# Fitting a minibinder to the helices of a Fis-like protein

A helical protein surface poses a problem of both shape and polarity. On this putative Fis-like DNA-binding protein, from a Gammaproteobacteria bacterium, leucines, valines, alanines and tyrosines lie close to glutamates and arginines. A binder has to cover the greasy parts while leaving the charged groups either water or a partner.

The target sequence: MNKLDGANASSSFALPETGKRFSHSPQPSHETPAQESTLRSQVERSLQRYFKQLDNEPATDLHRLVMSEVEAPLLEAVMRYTGNNQSKASIMLGLNRGTLRTKLKLYGML

The starting design, a 65-residue minibinder: SSDEIEQLEAALEILADRQKRFRAKLERMKEQGASPIYLKATATLMTEIFAAIEKRIRERLRAAQ

This is the structural model for those sequences.
């Protein structure tokens, strides 16, 4: 089965074992009226819903699933800006060249 | 600026392509027996993330014009 495993390590952060037995995290509720005002807060709420909907189902590849949709446009824009110069792009991105090349292959940009 | 507009329009095209790839990935997971609960949660998550990204791009497009 392909529903599996790789999410187990990450899910430890998804567990609400933050020790907030006395919770009142002011989180959010104050920013809710402006709700979805930032991409960060929208993603946070979507992930909270995702973990609740998963219940006990295993999940895998969540990092790639989510990050590829942010990272691919970033890489494409920087490669266009540098005229496909991987050395300049790696400096702009703060990635080493090997890492940049691996990501470009992952997204079909090589 | 016109460069910014062009870049934002390209980002929308890339986003649309990613959505197509994601839907194909969901179908493959379904064919391989992924649980309906996992498939539904994953589809909802990514639909919401794609929508949030698109919203930001379109807001920037409006501001750039």
């Amino acid at each position: 089965m392909n529903k599996l495993d790789g999410a187990n390590a990450s899910s430890s952060f998804a567990l609400p074992e933050t020790g907030k037995r006395f919770s009142h995290s002011p989180q959010p509720s104050h920013e809710t009226p402006a709700q979805e005002s930032t991409l960060r807060s929208q993603v946070e709420r979507s992930l909270q819903r995702y973990f609740k909907q998963l219940d006990n189902e295993p999940a895998t590849d969540l990092h790639r699933l989510v990050m590829s949709e942010v990272e691919a446009p970033l890489l494409e824009a920087v490669m266009r800006y540098t005229g496909n110069n991987q050395s300049k792009a790696s400096i702009m991105l703060g990635l080493n060249r090997g890492t940049l090349r691996t990501k470009l292959k992952l997204y079909g940009m090589l | 600026s016109s460069d910014e507009i062009e870049q934002l329009e390209a980002a929308l095209e890339i986003l649309a392509d990613r959505q197509k790839r994601f839907r194909a990935k969901l179908e493959r997971m379904k064919e391989q027996g992924a649980s309906p609960i996992y498939l539904k949660a994953t589809a909802t998550l990514m639909t919401e993330i794609f929508a949030a990204i698109e919203k930001r791009i379109r807001e920037r497009l409006r501001a750039a014009q």

Every structure here was computed, and every verdict on binding comes from a prediction, not a measurement. At each step, a script made one or more edits to the working design, the best version so far, and the result was compared with it.

## The start of helix 2

The first step, I to T at position 37, was predicted to leave the stability of the complex about the same. The binder's isoleucine lay against the target's L54 and E57, and the smaller, more polar threonine reached both as well. The isoleucine stayed.

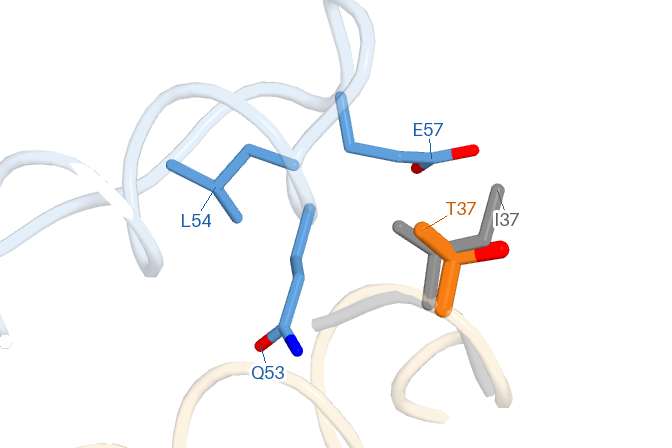
I to T at position 37 near the target's Q53, L54 and E57, with the old binder laid onto the new pose, the old side chain gray, the new one orange and target residues blue. Here and below, any dashes link polar atoms that lie close in one sampled model; the discussion ignores those that don't recur across predictions.

## Helix 1 and the target's surface from E69 to Y81

E to R at position 6 neither stabilized nor destabilized the predicted complex appreciably. Neither side chain held a lasting contact with the target, so the reversed charge had no evident partner. Elsewhere, the binder's I53 met the target's V70, but the edit was not kept.

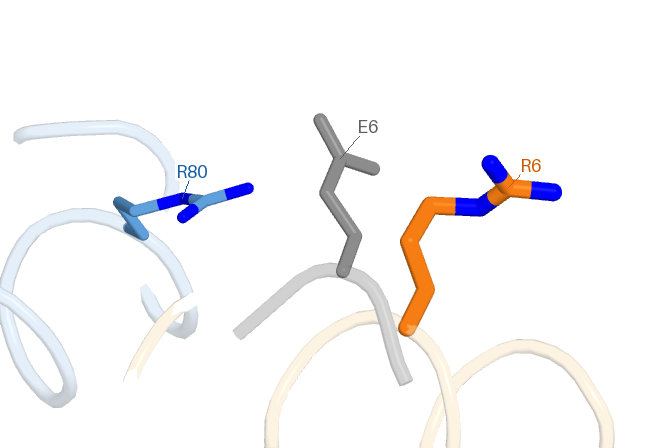
E to R at position 6, shown with the target's R80.

Q to F at position 7 was predicted to stabilize the complex. The glutamine had made no consistent contact, whereas the phenylalanine rested against the target's A77 and Y81, plausibly covering nonpolar surface that had gone unused. More of helix 1 engaged too: the binder's E13 formed a salt bridge with the target's R80, while its I14 reached A77 and its R18 reached P73. F7 entered the working design.

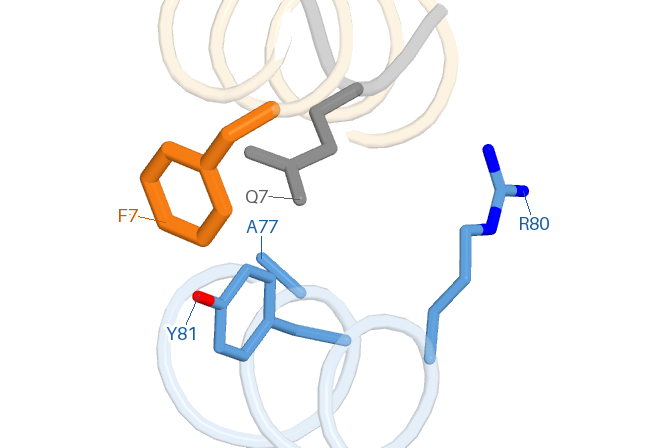
Q to F at position 7, shown with the target's A77, R80 and Y81.

With D to E at position 3, predicted stability hardly moved. The longer glutamate made a hydrogen bond to the target's Y81 that the aspartate had not. An exposed hydrogen bond competes with water, which may be why it added so little. D3 was retained.

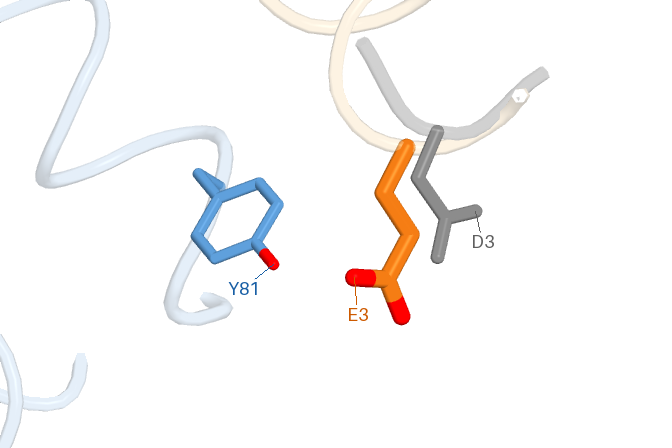
D to E at position 3, shown with the target's Y81.

Next came R to Q at position 18, which was predicted to stabilize the complex. The arginine had formed a salt bridge with the target's E69 and leaned on A72 and P73. Glutamine kept the P73 contact and met E69 with a neutral hydrogen bond. The binder also repositioned, bringing its I53 onto the target's V70 while its I37 left L54 and its M46 left L65. The shorter side chain may have allowed a fit worth more than the salt bridge. Q18 was carried forward.

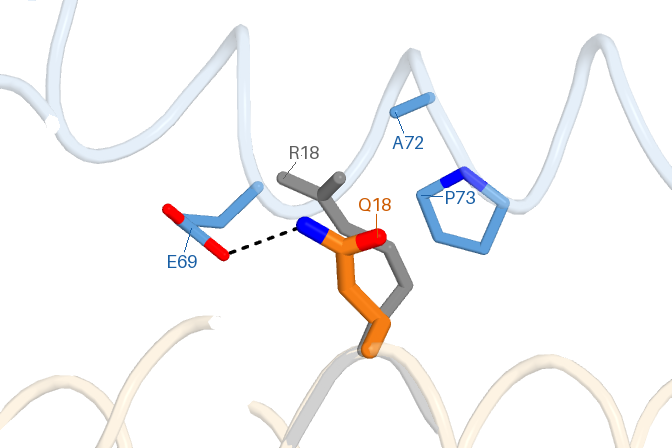
R to Q at position 18 near the target's E69, A72 and P73, with the old binder laid onto the new pose.

## The middle of helix 2

L to V at position 45 was predicted to destabilize the complex greatly. The binder's leucine sat against the target's S46, L47 and Y50. Valine touched the same residues, so the contacts alone do not explain the loss, although the binder did move on the target. Valine is shorter and branches next to the backbone, so it probably filled the space less well, and it is also less comfortable in a helix. L45 stayed.

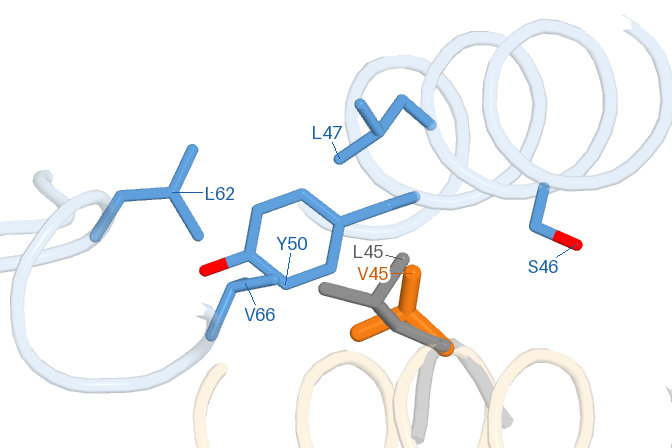
L to V at position 45, shown with the target's S46, L47, Y50, L62 and V66.

## The center of helix 1

I to A at position 14 was predicted to stabilize the complex greatly. The isoleucine had touched the target's P73, E76, A77 and R80, and alanine kept all but R80. The binder settled into a new position, with its E6 against the target's Y81, its F7 reaching V78 and its L15 meeting P73.

Proline and alanine offer a shallow surface with little room for a branched side chain. The likely reading is that isoleucine had propped the helices apart, and a lone methyl group let them close. A14 joined the working design.

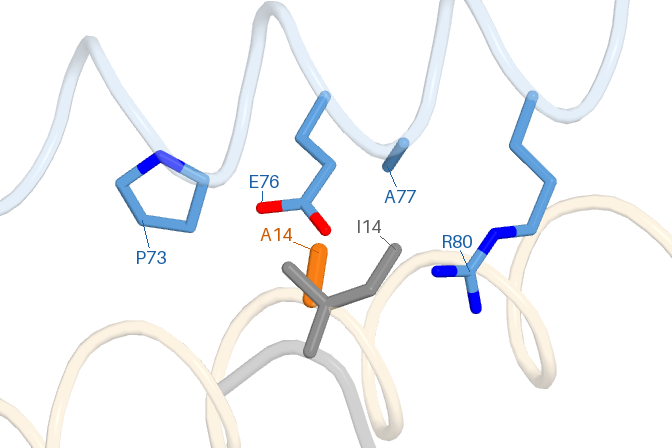
I to A at position 14, shown with the target's P73, E76, A77 and R80.

## The far end of helix 2

R to H at position 56 made no real difference to predicted stability. The binder's arginine only grazed the target's L39. Histidine lay against T38 and L39 and formed hydrogen bonds to Q42 and to the backbone of S37 and L39. These extra contacts brought no clear benefit, and the edit was dropped.

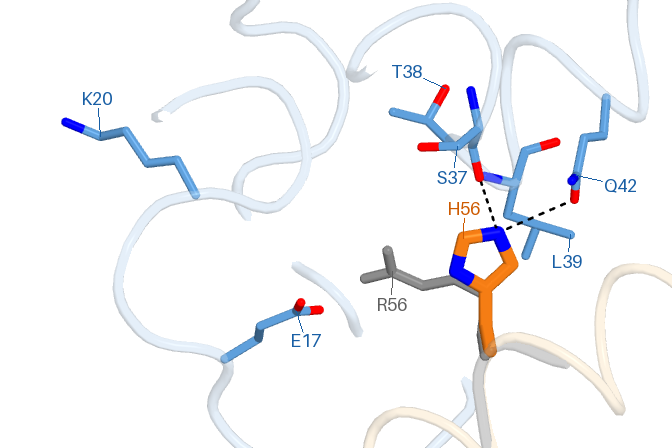
R to H at position 56, shown with the target's E17, K20, S37, T38, L39 and Q42.

R to Q at position 56 also left the predicted complex about as stable as before. Glutamine made a hydrogen bond to the backbone of the target's S37, while the binder's I37 lost touch with the target's E57. With arginine, histidine and glutamine faring alike, this position appeared tolerant of different polar side chains. R56 remained.

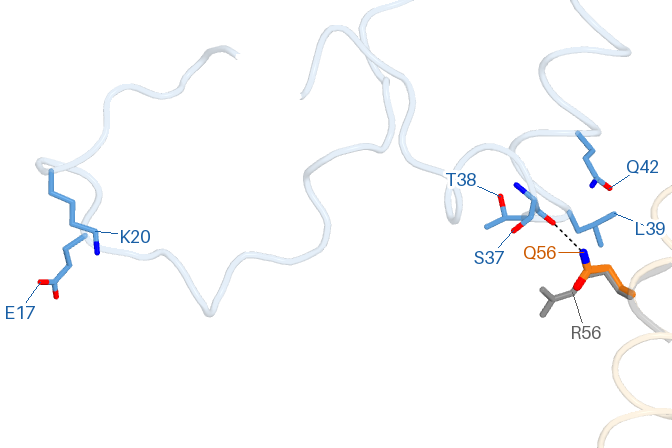
R to Q at position 56, shown with the target's E17, K20, S37, T38, L39 and Q42.

## The charged flank of helix 1 and its neighbors

One step combined A to M at position 11, E to Y at position 13, Q to R at position 18 and M to I at position 46. Together they were predicted to destabilize the complex.

The binder's M11 lay against the target's L74 and A77, where alanine had only brushed A77. Y13 replaced a salt bridge to the target's R80 with simple packing, and R18 regained its salt bridge to E69 and its contact with A72. The binder's I46 kept the target's L65 and E69 but lost V66. Salt bridges from the binder's D17 to the target's R80 and from its R21 to E76 also disappeared.

The lost charge pairs may have mattered, and arginine had already fared worse than glutamine at position 18, but no single edit can be blamed. None was kept.

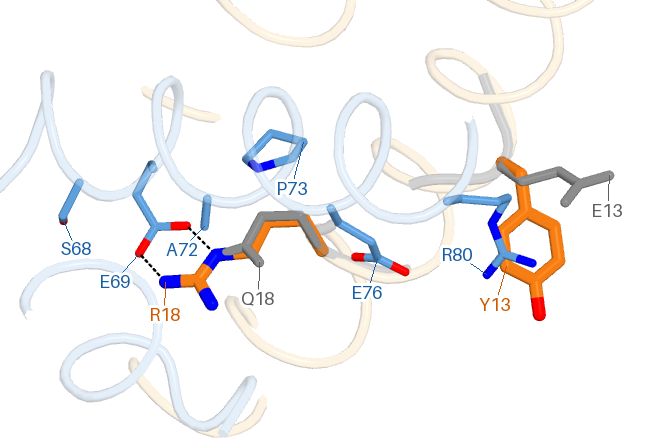
Q to R at position 18 and E to Y at position 13, shown with the target's S68, E69, A72, P73, E76 and R80.

## The loop between the helices

S to N at position 35 had little effect on the predicted stability of the complex. Both side chains formed a hydrogen bond with the target's E57, so one small donor apparently served as well as the other. The serine stayed.

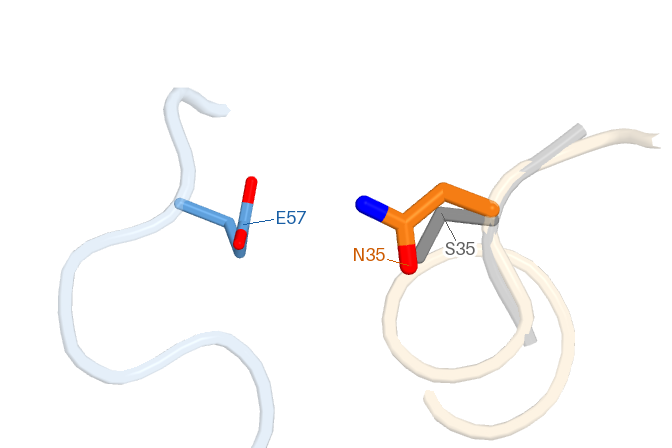
S to N at position 35, shown with the target's E57.

## Across both helices

E to Y at position 6, Q to H at position 18, F to Y at position 50 and A to V at position 52 were made together, and the set was predicted to destabilize the complex severely.

The binder's Y6 touched the target's Y81, as the glutamate had. H18 lay against A72 and P73 and made its hydrogen bond to E76 instead of E69. The binder's new Y50 added a hydrogen bond to the target's E69, and its V52 reached L39 as well as Q42.

Elsewhere, the binder's F22 gained the target's L65 and its Y38 gained A59, but its A14 came off A77, its T44 off Q53 and its I49 off V66. The bulkier residues may have disturbed the close fit of the helices, though their separate effects are unknown. All were discarded.

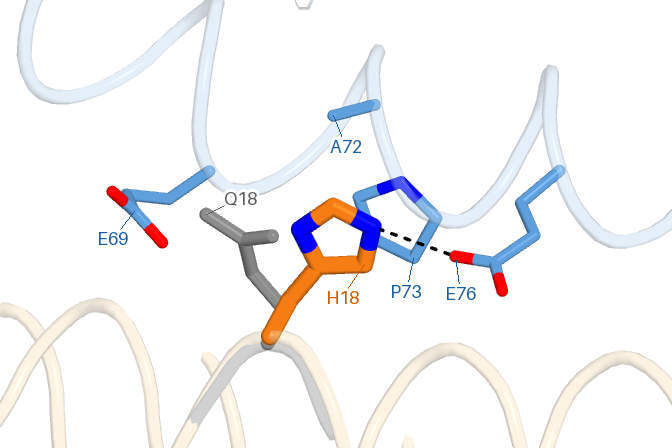
Q to H at position 18 near the target's E69, A72, P73 and E76, with the old binder laid onto the new pose.

Another step brought E to R at position 6, A to I at position 10, M to L at position 46 and I to L at position 57. This combination was predicted to stabilize the complex.

The binder's R6 lay along the target's Y81 and made a hydrogen bond to its backbone. I10 covered A77, R80 and Y81, where alanine had only skimmed A77 and R80. The binder's L46 kept the target's L65 and E69 but gave up V66, and its L15 left P73. Position 57 had no stable contact before or after.

Fuller coverage around the target's Y81 is a plausible cause, but no edit was isolated in this design. Arginine at position 6 had made no difference earlier, before F7 and A14 were present. All four edits were carried forward.

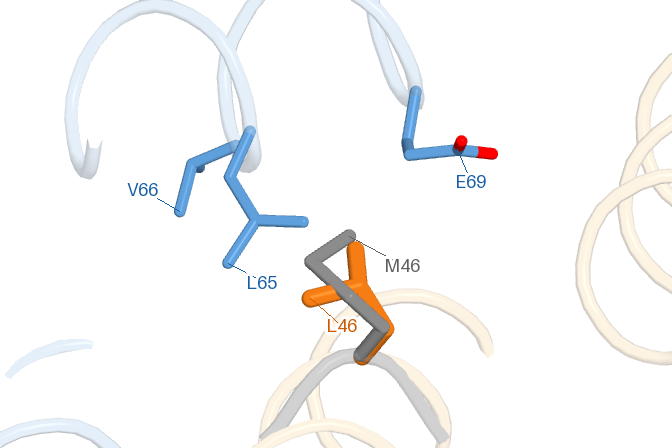
M to L at position 46, shown with the target's L65, V66 and E69.

## Helix 2 near the target's Q53 and L54

Y to I at position 38 left predicted stability essentially unchanged. The binder's tyrosine had only glancing contacts with the target's Y50, L54, E57 and L65, and isoleucine merely brushed L54 and E57. The hydrogen bond from the binder's S35 to the target's E57 was lost without evident cost. Y38 was retained.

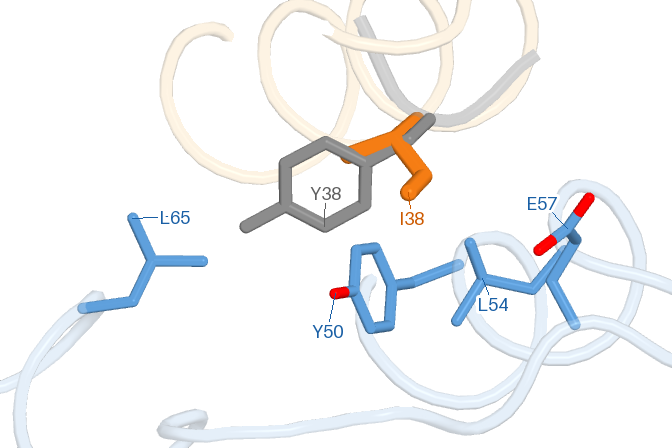
Y to I at position 38, shown with the target's Y50, L54, E57 and L65.

For T to N at position 44, the prediction was of a similarly stable complex. Threonine had lightly touched the target's R49 and Q53. Asparagine formed a hydrogen bond with Q53, while the binder's E48 stopped resting against R49. The trade may have evened out, and T44 stayed.

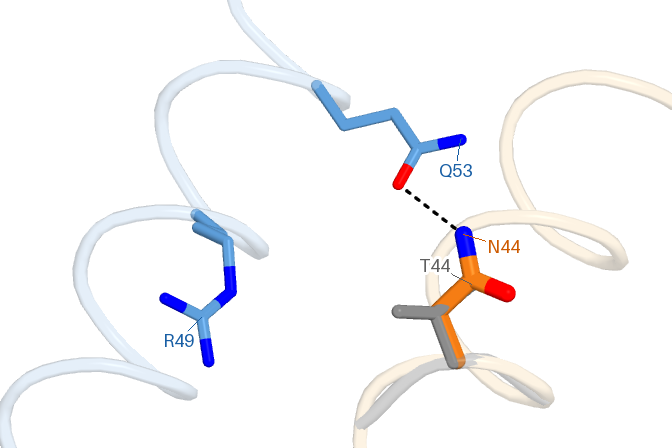
T to N at position 44, shown with the target's R49 and Q53.

Y to M at position 38 was predicted neither to stabilize nor to destabilize the complex noticeably. The flexible methionine sat more firmly against the target's L54 than tyrosine had. Since tyrosine, isoleucine and methionine performed alike, this position probably contributed little that was specific. The edit was not adopted.

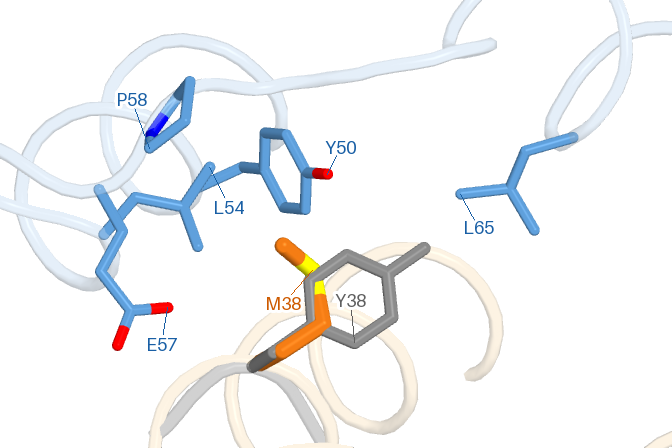
Y to M at position 38, shown with the target's Y50, L54, E57, P58 and L65.

## What this target wants from a binder

The best design overall carried R6, F7, I10, A14, Q18, L46 and L57. It was predicted to form a far more stable complex than the starting design, with a confidently modelled interface.

Its sequence: SSDEIRFLEIALEALADQQKRFRAKLERMKEQGASPIYLKATATLLTEIFAAIEKRLRERLRAAQ

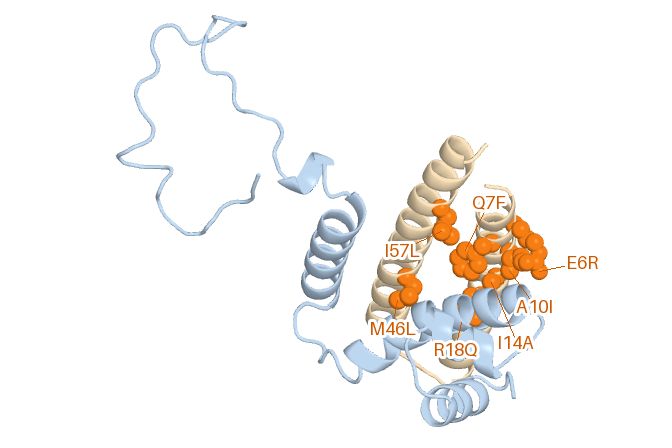
The whole final complex, with the target pale blue, the binder pale orange and the side chains that differ from the start as orange spheres.

On helix 1, the predictions favor an aromatic ring at position 7 against the target's A77, V78 and Y81, and a very small side chain at position 14, facing P73 and A77. Position 18 does best with glutamine, hydrogen-bonded to the target's E69. Arginine at 6 and isoleucine at 10 cover the area around Y81, though they are supported only as part of a group. Along the flank, the binder's E13, R21 and K25 pair with the target's R80, E76 and E69, respectively.

On helix 2, the predictions favor leucine at position 45 against the target's S46, L47 and Y50. Around it, the binder's A41, L46 and I53 meet the target's L54, L65 and V70, and its E48 pairs with R49. Positions 3, 35, 37, 38, 44 and 56 tolerated the substitutions tried.

The predictions argue against bulk at position 14, shortening position 45 to valine, and returning to arginine at position 18. They also give little reason to chase extra hydrogen bonds at the rim. What they favor most is side chains sized to let the helices sit closely together.